# Refining a minibinder against an FHA domain-containing protein

The starting design is a helical, 91-residue minibinder that lies along a helix of its target, an FHA domain-containing protein from Selenomonadaceae. Every structure and binding outcome here is a prediction drawn from a modeled interface, not a measurement.

Target sequence, possibly one domain of the protein: MGTAMALKGLRVVLEYGMLLWLIYFSVRLSHRMFAATREDLRAATRERRGPAERSGAALHVVAGDGIEGRRFAIGRELSIGRSEDNDVVLPDQFVSHHHVLIYRRENQYVAEDLGSRNHTYLNDNILTGRTYLHAGDVLRIGAVSLRFER

Starting design: MLDFLEEIRRDPSDDELEEIGDRLEREMKEFGKSASPFVAFQLEVVYNHLKAAMRLFRRRRGRRRMRRRAREILMDIAIEYFILYLYDKLQ

In silico complex, binder last:
């Protein structure tokens, strides 16, 4: 008798606690998503005008129809792919929408293949995961080859 | 269940994160069909948050900062799903 009442009381308290937690979770998660959206917009603006143009690190297109000789400065990061929201847009069917990401880590640069279908080649070897870039390294993405210059 | 949490902790790639999110979405939808009304209600709220988070992530793929934030958000969702799953099974 008393045990059944106590168990019902405990369940009610737990269930209200779970509902309050759900409210907290929803507010917290909405705030995190809003902050991420604001930071993404601010980062996109900063990258267009970022310090990359002053740092000297860049990708030089050594082979690629229509873009040979172009130079793309690398800031804190530089994305390469077919999608228009990449920093380097390669409109090639053999290039994934988000193909390669290059970013700076403690004064060094890392190239990371983002799960491309046709791979990224670093000095004629398939790039697997994350690899440090050195001056003179050549990245091949589809029909385009880019040399890392520092 | 705990597989999701470990997968998210291992610093997944953009493709891996999207696949994890898609799998989690499918599991939450399937679980919602058999969950008690109390759990199913909460699960719907969490599920809608997952859909919103995945839409945000898909639009901003290829950015390391966005990947990190997406991973954190997905972890929070997975933990909440795990809590709801455990509560429903312990009843």
């Amino acid at each position: 008798m008393g045990t059944a009442m106590a168990l019902k009381g405990l369940r009610v308290v737990l269930e209200y606690g779970m509902l309050l937690w759900l409210i907290y979770f929803s507010v917290r998660l909405s705030h995190r998503m809003f902050a991420a959206t604001r930071e993404d917009l601010r980062a996109a603006t900063r990258e267009r005008r970022g310090p990359a143009e002053r740092s000297g690190a860049a990708l030089h297109v050594v082979a690629g129809d229509g873009i040979e000789g172009r130079r793309f400065a690398i800031g804190r990061e530089l994305s390469i792919g077919r999608s228009e929201d990449n920093d380097v847009v390669l409109p090639d069917q053999f290039v994934s929408h988000h193909h390669v990401l290059i970013y700076r880590r403690e004064n060094q640069y890392v190239a990371e293949d983002l799960g491309s279908r046709n791979h990224t080649y670093l000095n004629d070897n398939i790039l697997t995961g994350r690899t440090y870039l050195h001056a003179g390294d050549v990245l091949r993405i589809g029909a385009v080859s880019l040399r890392f210059e520092r | 269940m705990l597989d999701f949490l470990e997968e998210i902790r291992r610093d997944p790639s953009d493709d891996e994160l999207e696949e994890i999110g898609d799998r989690l979405e499918r599991e939450m939808k399937e679980f919602g069909k058999s969950a008690s009304p109390f759990v199913a209600f909460q699960l719907e709220v969490v599920y809608n948050h997952l859909k919103a988070a995945m839409r945000l992530f898909r639009r901003r793929r290829g950015r390391r900062r966005m990947r990190r934030r997406a991973r954190e958000i997905l972890m929070d969702i997975a933990i909440e799903y795990f809590i709801l799953y455990l509560y429903d099974k312990l009843q």

Binder helices 3 and 4 make most of the contacts. Their Phe38, Val45, Val46, His49, Leu56, Ile73 and Ile77 cover a nonpolar stripe that includes target Met18, Leu22, Phe25, Leu29 and Met33. Alongside it, binder Glu72 and Asp76 form salt bridges with target arginines.

## Round 1: R60E and Y87H

In the R60E/Y87H variant, predicted recognition of the target is far poorer. In the starting design, binder Arg60 forms a salt bridge with target Asp40, while binder Tyr87 rests on target Leu14 and Met18 and hydrogen-bonds to Glu15. Glutamate may repel the aspartate, and histidine may lack tyrosine's reach, but the variant cannot be placed reliably enough to tell.

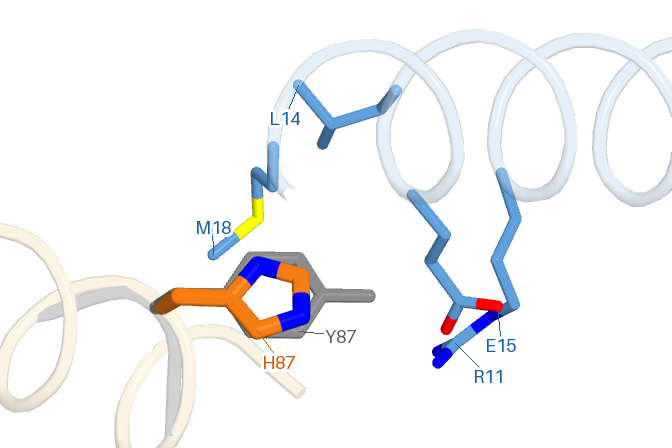
Y87H near target Arg11, Leu14, Glu15 and Met18, overlaid on the earlier pose, with the old side chain gray, the new one orange and target residues blue. In every panel, a dashed line is a polar contact in that particular model; the text goes by what most predictions agree on, which may be fewer bonds.

## Round 2: H49N and R69E

Upon H49N and R69E, the complex is predicted to form less readily. Binder His49 originally lies against target Ser26 and Leu29, and binder Arg69 touches target Ala36 and pairs with Glu39. No dependable pose emerges, so reduced packing by the smaller asparagine and repulsion between glutamates are only possibilities.

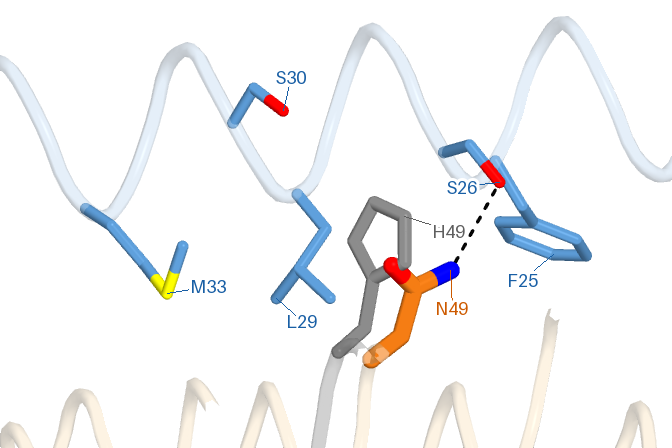
H49N among target Phe25, Ser26, Leu29, Ser30 and Met33.

## Round 3: R65G and E80Q

With R65G and E80Q, the modeled association seems to deteriorate. Binder Arg65 has no steady contact to lose, though glycine could loosen helix 4. Binder Glu80 lies against target Phe25 and hydrogen-bonds to Trp21, a bond that neutral glutamine might weaken. The new contacts are uncertain, and the starting design remains the best design so far.

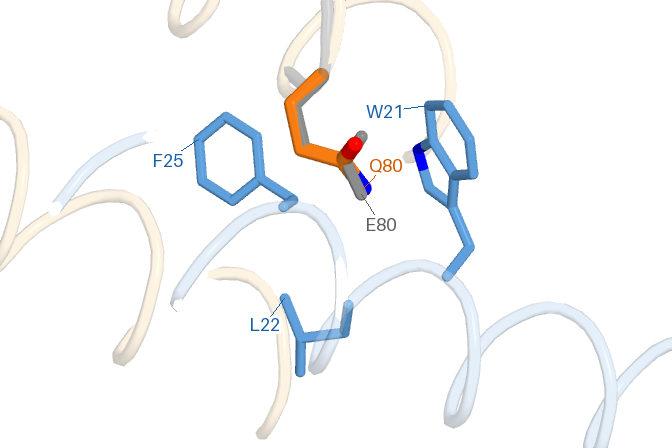
E80Q, overlaid on the earlier pose, beside target Trp21, Leu22 and Phe25.

## Round 4: D14Y and G62H

In the D14Y/G62H variant, predicted recognition is better. Binder Gly62, in a loop, only grazes target Ser79, whereas histidine supplies a ring that settles against target His98. Neighboring binder Arg63 gains a salt bridge to target Glu77, although binder Ala52 leaves target Met33. Position 14, in helix 2, has no steady contact before or after. This points toward the loop without proving it responsible, and both substitutions are kept.

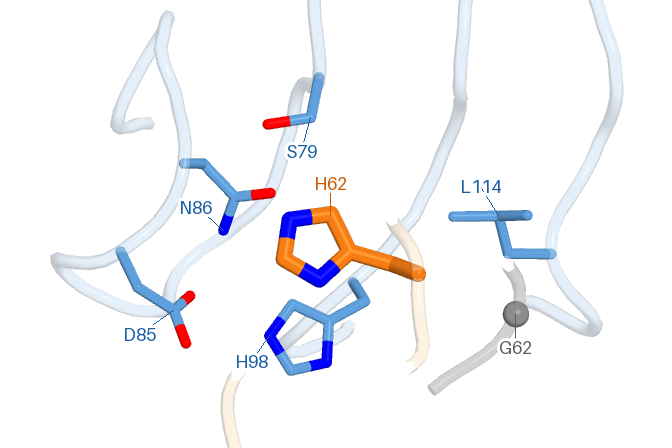
G62H near target Ser79, Asp85, Asn86, His98 and Leu114, with the old binder overlaid on the new pose.

## Round 5: I73V and Y87L

Upon I73V and Y87L, the complex is expected to form far less readily than with the best design so far. Valine shortens the binder side chain touching target Leu29, and leucine lacks the hydroxyl that binder Tyr87 offers target Glu15. Both variants replacing this tyrosine fare badly, suggesting that it matters, but each carries another substitution and neither yields a trustworthy pose.

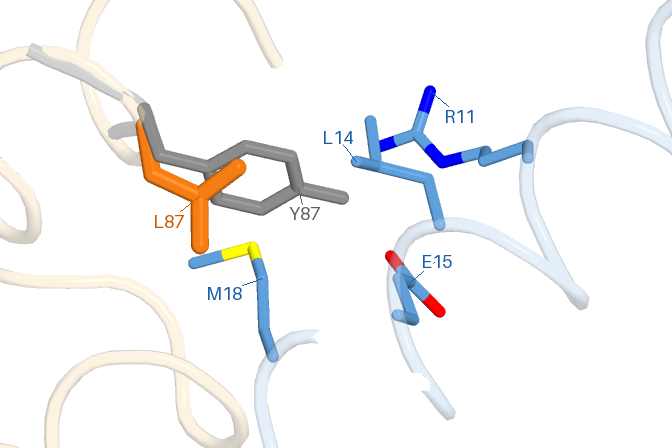
Y87L, overlaid on the earlier pose, near target Arg11, Leu14, Glu15 and Met18.

## Round 6: L56M and I73L

With L56M and I73L, the modeled association seems to hold. Binder Met56 contacts target Met33 as leucine does. Binder Leu73 retains target Leu29 and adds Arg32 and Met33. Elsewhere, binder Arg67 pairs with target Glu112 but approaches the like-charged Arg130. These conservative nonpolar swaps appear tolerated, yet bring no clear gain, and the variant is set aside.

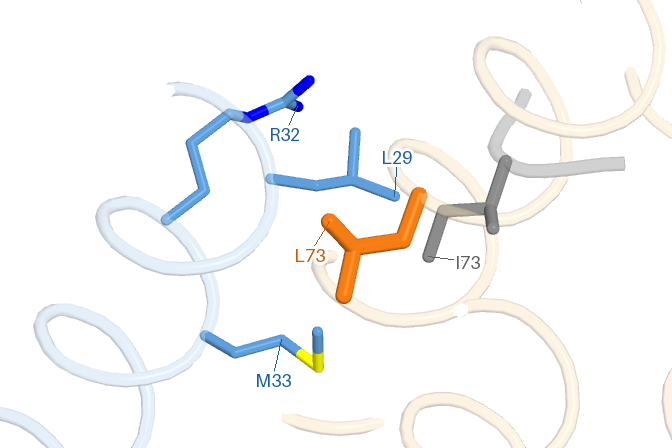
I73L beside target Leu29, Arg32 and Met33.

## Round 7: H49L and I73K

In the H49L/I73K variant, predicted recognition is much poorer. In the best design so far, binder His49 nestles against target Phe25, Ser26 and Leu29 and hydrogen-bonds to the serine. Leucine cannot make that bond, and lysine at binder position 73 would bring a charge toward nonpolar target Leu29. Either could be costly, though the variant's placement is unresolved.

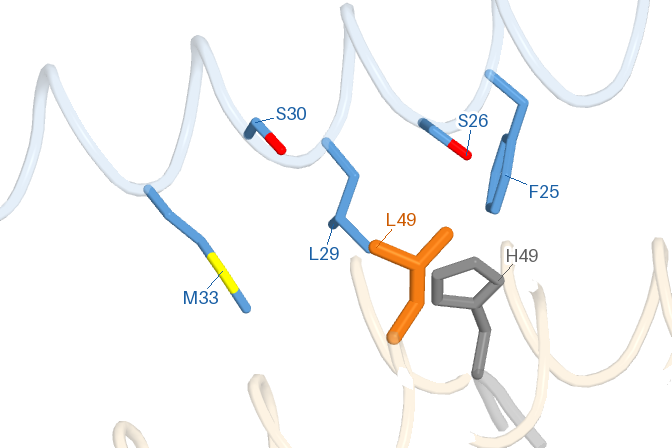
H49L among target Phe25, Ser26, Leu29, Ser30 and Met33.

## Round 8: V46D and I77F

Upon V46D and I77F, the complex is predicted to form far less readily. Binder Val46 and Ile77 both lean on target Phe25, and the isoleucine also meets target Leu29. Burying aspartate is generally unfavorable, and phenylalanine may crowd this patch. Without a reliable pose, both explanations remain inferences. The round 4 design stands.

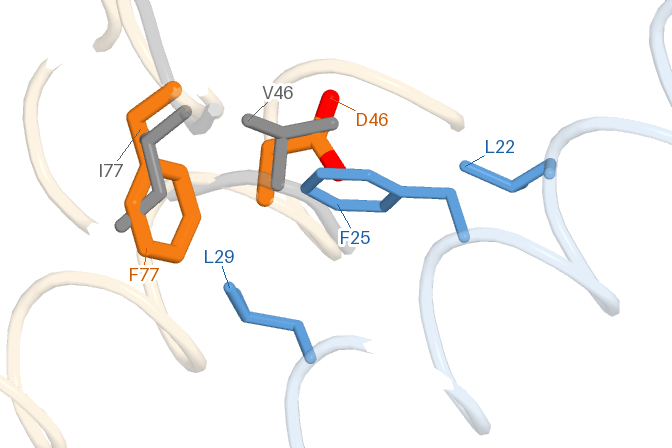
V46D and I77F, overlaid on the earlier pose, near target Leu22, Phe25 and Leu29.

## Round 9: R59A and R67Y

With R59A and R67Y, the modeled association seems to improve. Binder Arg59 only brushes target Asp85 and His98, and alanine makes no steady contact. Binder Tyr67 replaces an arginine with no lasting partner and rests on target His98.

The pose shifts: binder Asp11 engages target Arg82, Ser96 and His97, while binder His62 and Arg63 lose contacts. Aromatic packing or less crowding of positive charge could explain the gain. Both substitutions carry forward.

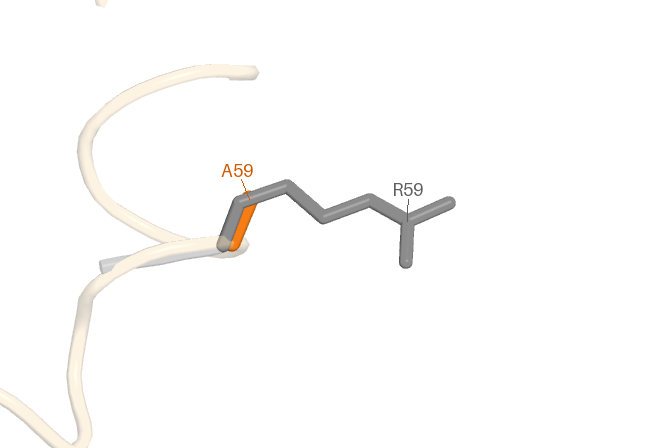
R59A, with the old binder overlaid on the new pose and no target residue close enough to draw.

## Round 10: F38I and V45M

In the F38I/V45M variant, predicted recognition is far poorer. Binder Phe38 spans target Glu15, Met18 and Leu19, but isoleucine holds none of them. Binder Met45 still meets target Leu22, as valine does. Further along helix 3, Val46 loses target Phe25, and binder His49 switches its hydrogen bond from target Ser26 to Ser30. The missing ring is a plausible cause, though the longer methionine could also disturb the fit.

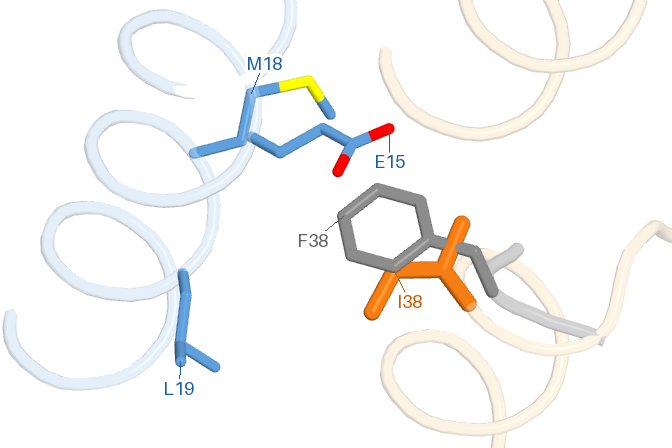
F38I beside target Glu15, Met18 and Leu19.

## Round 11: A53V and I73L

Upon A53V and I73L, the complex is expected to form more readily. Binder Val53 presents more nonpolar surface than alanine to target Met33, while binder Leu73 keeps target Arg32 and Met33 but gives up Leu29. The pose shifts, and binder Asp11 trades its previous partners for salt bridges to target Arg105 and Arg130.

I73L brings no clear gain in round 6, which hints at a role for valine, but the accompanying substitutions differ. Both changes enter the best design so far.

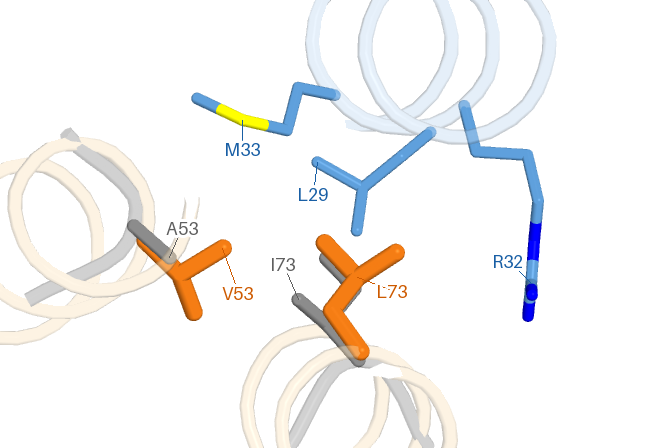
A53V and I73L near target Leu29, Arg32 and Met33, with the old binder overlaid on the new pose.

## Round 12: R64A and R65Q

With R64A and R65Q, the modeled association seems to weaken. Binder Arg64 lies against target Tyr103 and hydrogen-bonds to it, while binder Arg65 makes only glancing contacts. Both replacements meet target Leu101 instead, and a shifted pose returns binder Asp11 to its round 9 partners. Arg64's contacts may therefore be worth its unfavorable proximity to target Arg105 and Arg130.

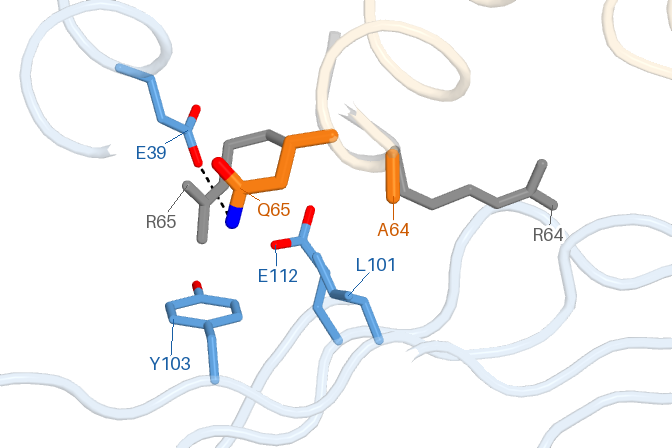
R64A and R65Q near target Glu39, Leu101, Tyr103 and Glu112, with the old binder overlaid on the new pose.

## Round 13: R69L

In the R69L variant, predicted recognition is better. Binder Arg69, in helix 4, touches target Ala36 but by now has no salt bridge. Leucine lies against target Arg32, probably along its nonpolar stem. Binder Arg65 gains a salt bridge to target Asp40, binder Val53 moves from target Met33 to Leu29, and binder Tyr14 loses target Leu101. Made alone, this substitution can take the credit, and it is kept.

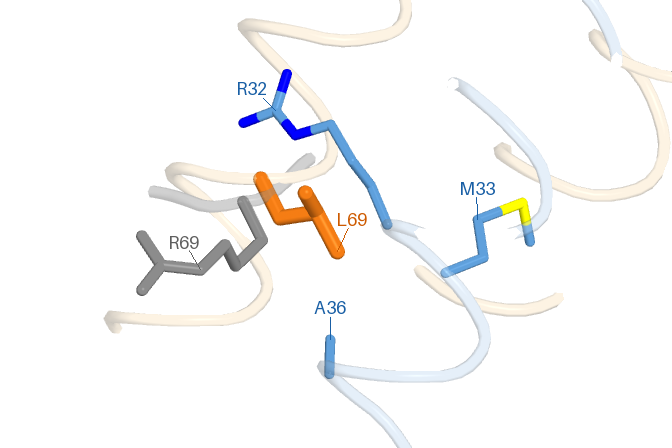
R69L beside target Arg32, Met33 and Ala36.

## Round 14: E27Q and D76E

Upon E27Q and D76E, the complex is predicted to form less readily. Binder position 27 has no steady contact either way, and binder Glu76 preserves aspartate's salt bridges to target Arg28 and Arg32. These direct contacts do not explain the decline. Elsewhere, binder Val53 loses target Leu29, and the backbone of binder Asp11 loses its hydrogen bond to target Arg130.

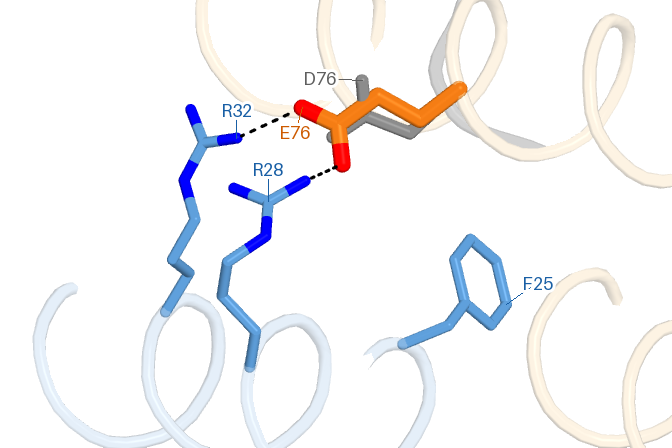
D76E beside target Phe25, Arg28 and Arg32.

## Round 15: D11N and S13G

With D11N and S13G, the modeled association seems to deteriorate sharply. Binder Asp11 bridges target Arg105 and Arg130, whereas neutral asparagine finds no steady partner. Position 13 only skims the target in either form. Binder Pro12 and Tyr14 lose backbone hydrogen bonds to target Arg130 and Glu112, respectively, though the tyrosine gains one to target Leu114. Lost charge is a likely cause, perhaps compounded by glycine loosening the loop. Neither substitution is kept.

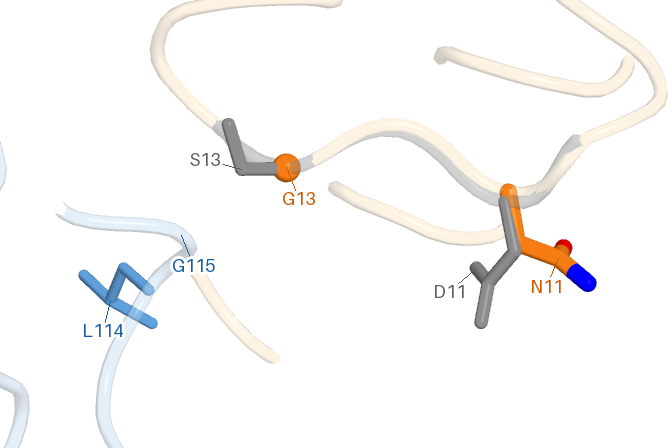
D11N and S13G near target Leu114 and Gly115, with the old binder overlaid on the new pose.

## What this target wants from a binder

The best design overall comes from round 13 and is predicted to bind far better than the start. It carries D14Y, A53V, R59A, G62H, R67Y, R69L and I73L.

Final design: MLDFLEEIRRDPSYDELEEIGDRLEREMKEFGKSASPFVAFQLEVVYNHLKAVMRLFRARRHRRRMYRLARELLMDIAIEYFILYLYDKLQ

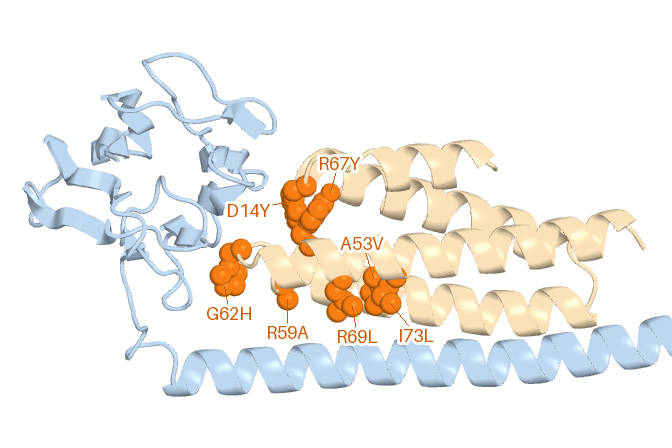
The final complex, with the target pale blue, the binder pale orange and side chains that differ from the start as orange spheres.

The predictions favor nonpolar coverage of the target helix: aromatic binder Phe38 and Tyr87 around target Met18, then aliphatic side chains at binder positions 45, 46, 53, 56, 69, 73 and 77. Polar contacts accompany this stripe, joining binder His49 to target Ser26, binder Glu80 to target Trp21, and binder Asp76 to target Arg28 and Arg32.

Beyond the helix, they favor an acidic binder residue 11 facing target Arg105 and Arg130, binder His62 beside target His98, and arginines at binder positions 60 and 64 for target Asp40 and Tyr103.

Because most substitutions come in pairs, individual preferences remain inferences. With that caution, the predictions argue against putting charges into the nonpolar stripe, replacing the aromatic residues at its end, crowding its center, or neutralizing or reversing the charges at binder positions 11, 60 and 80.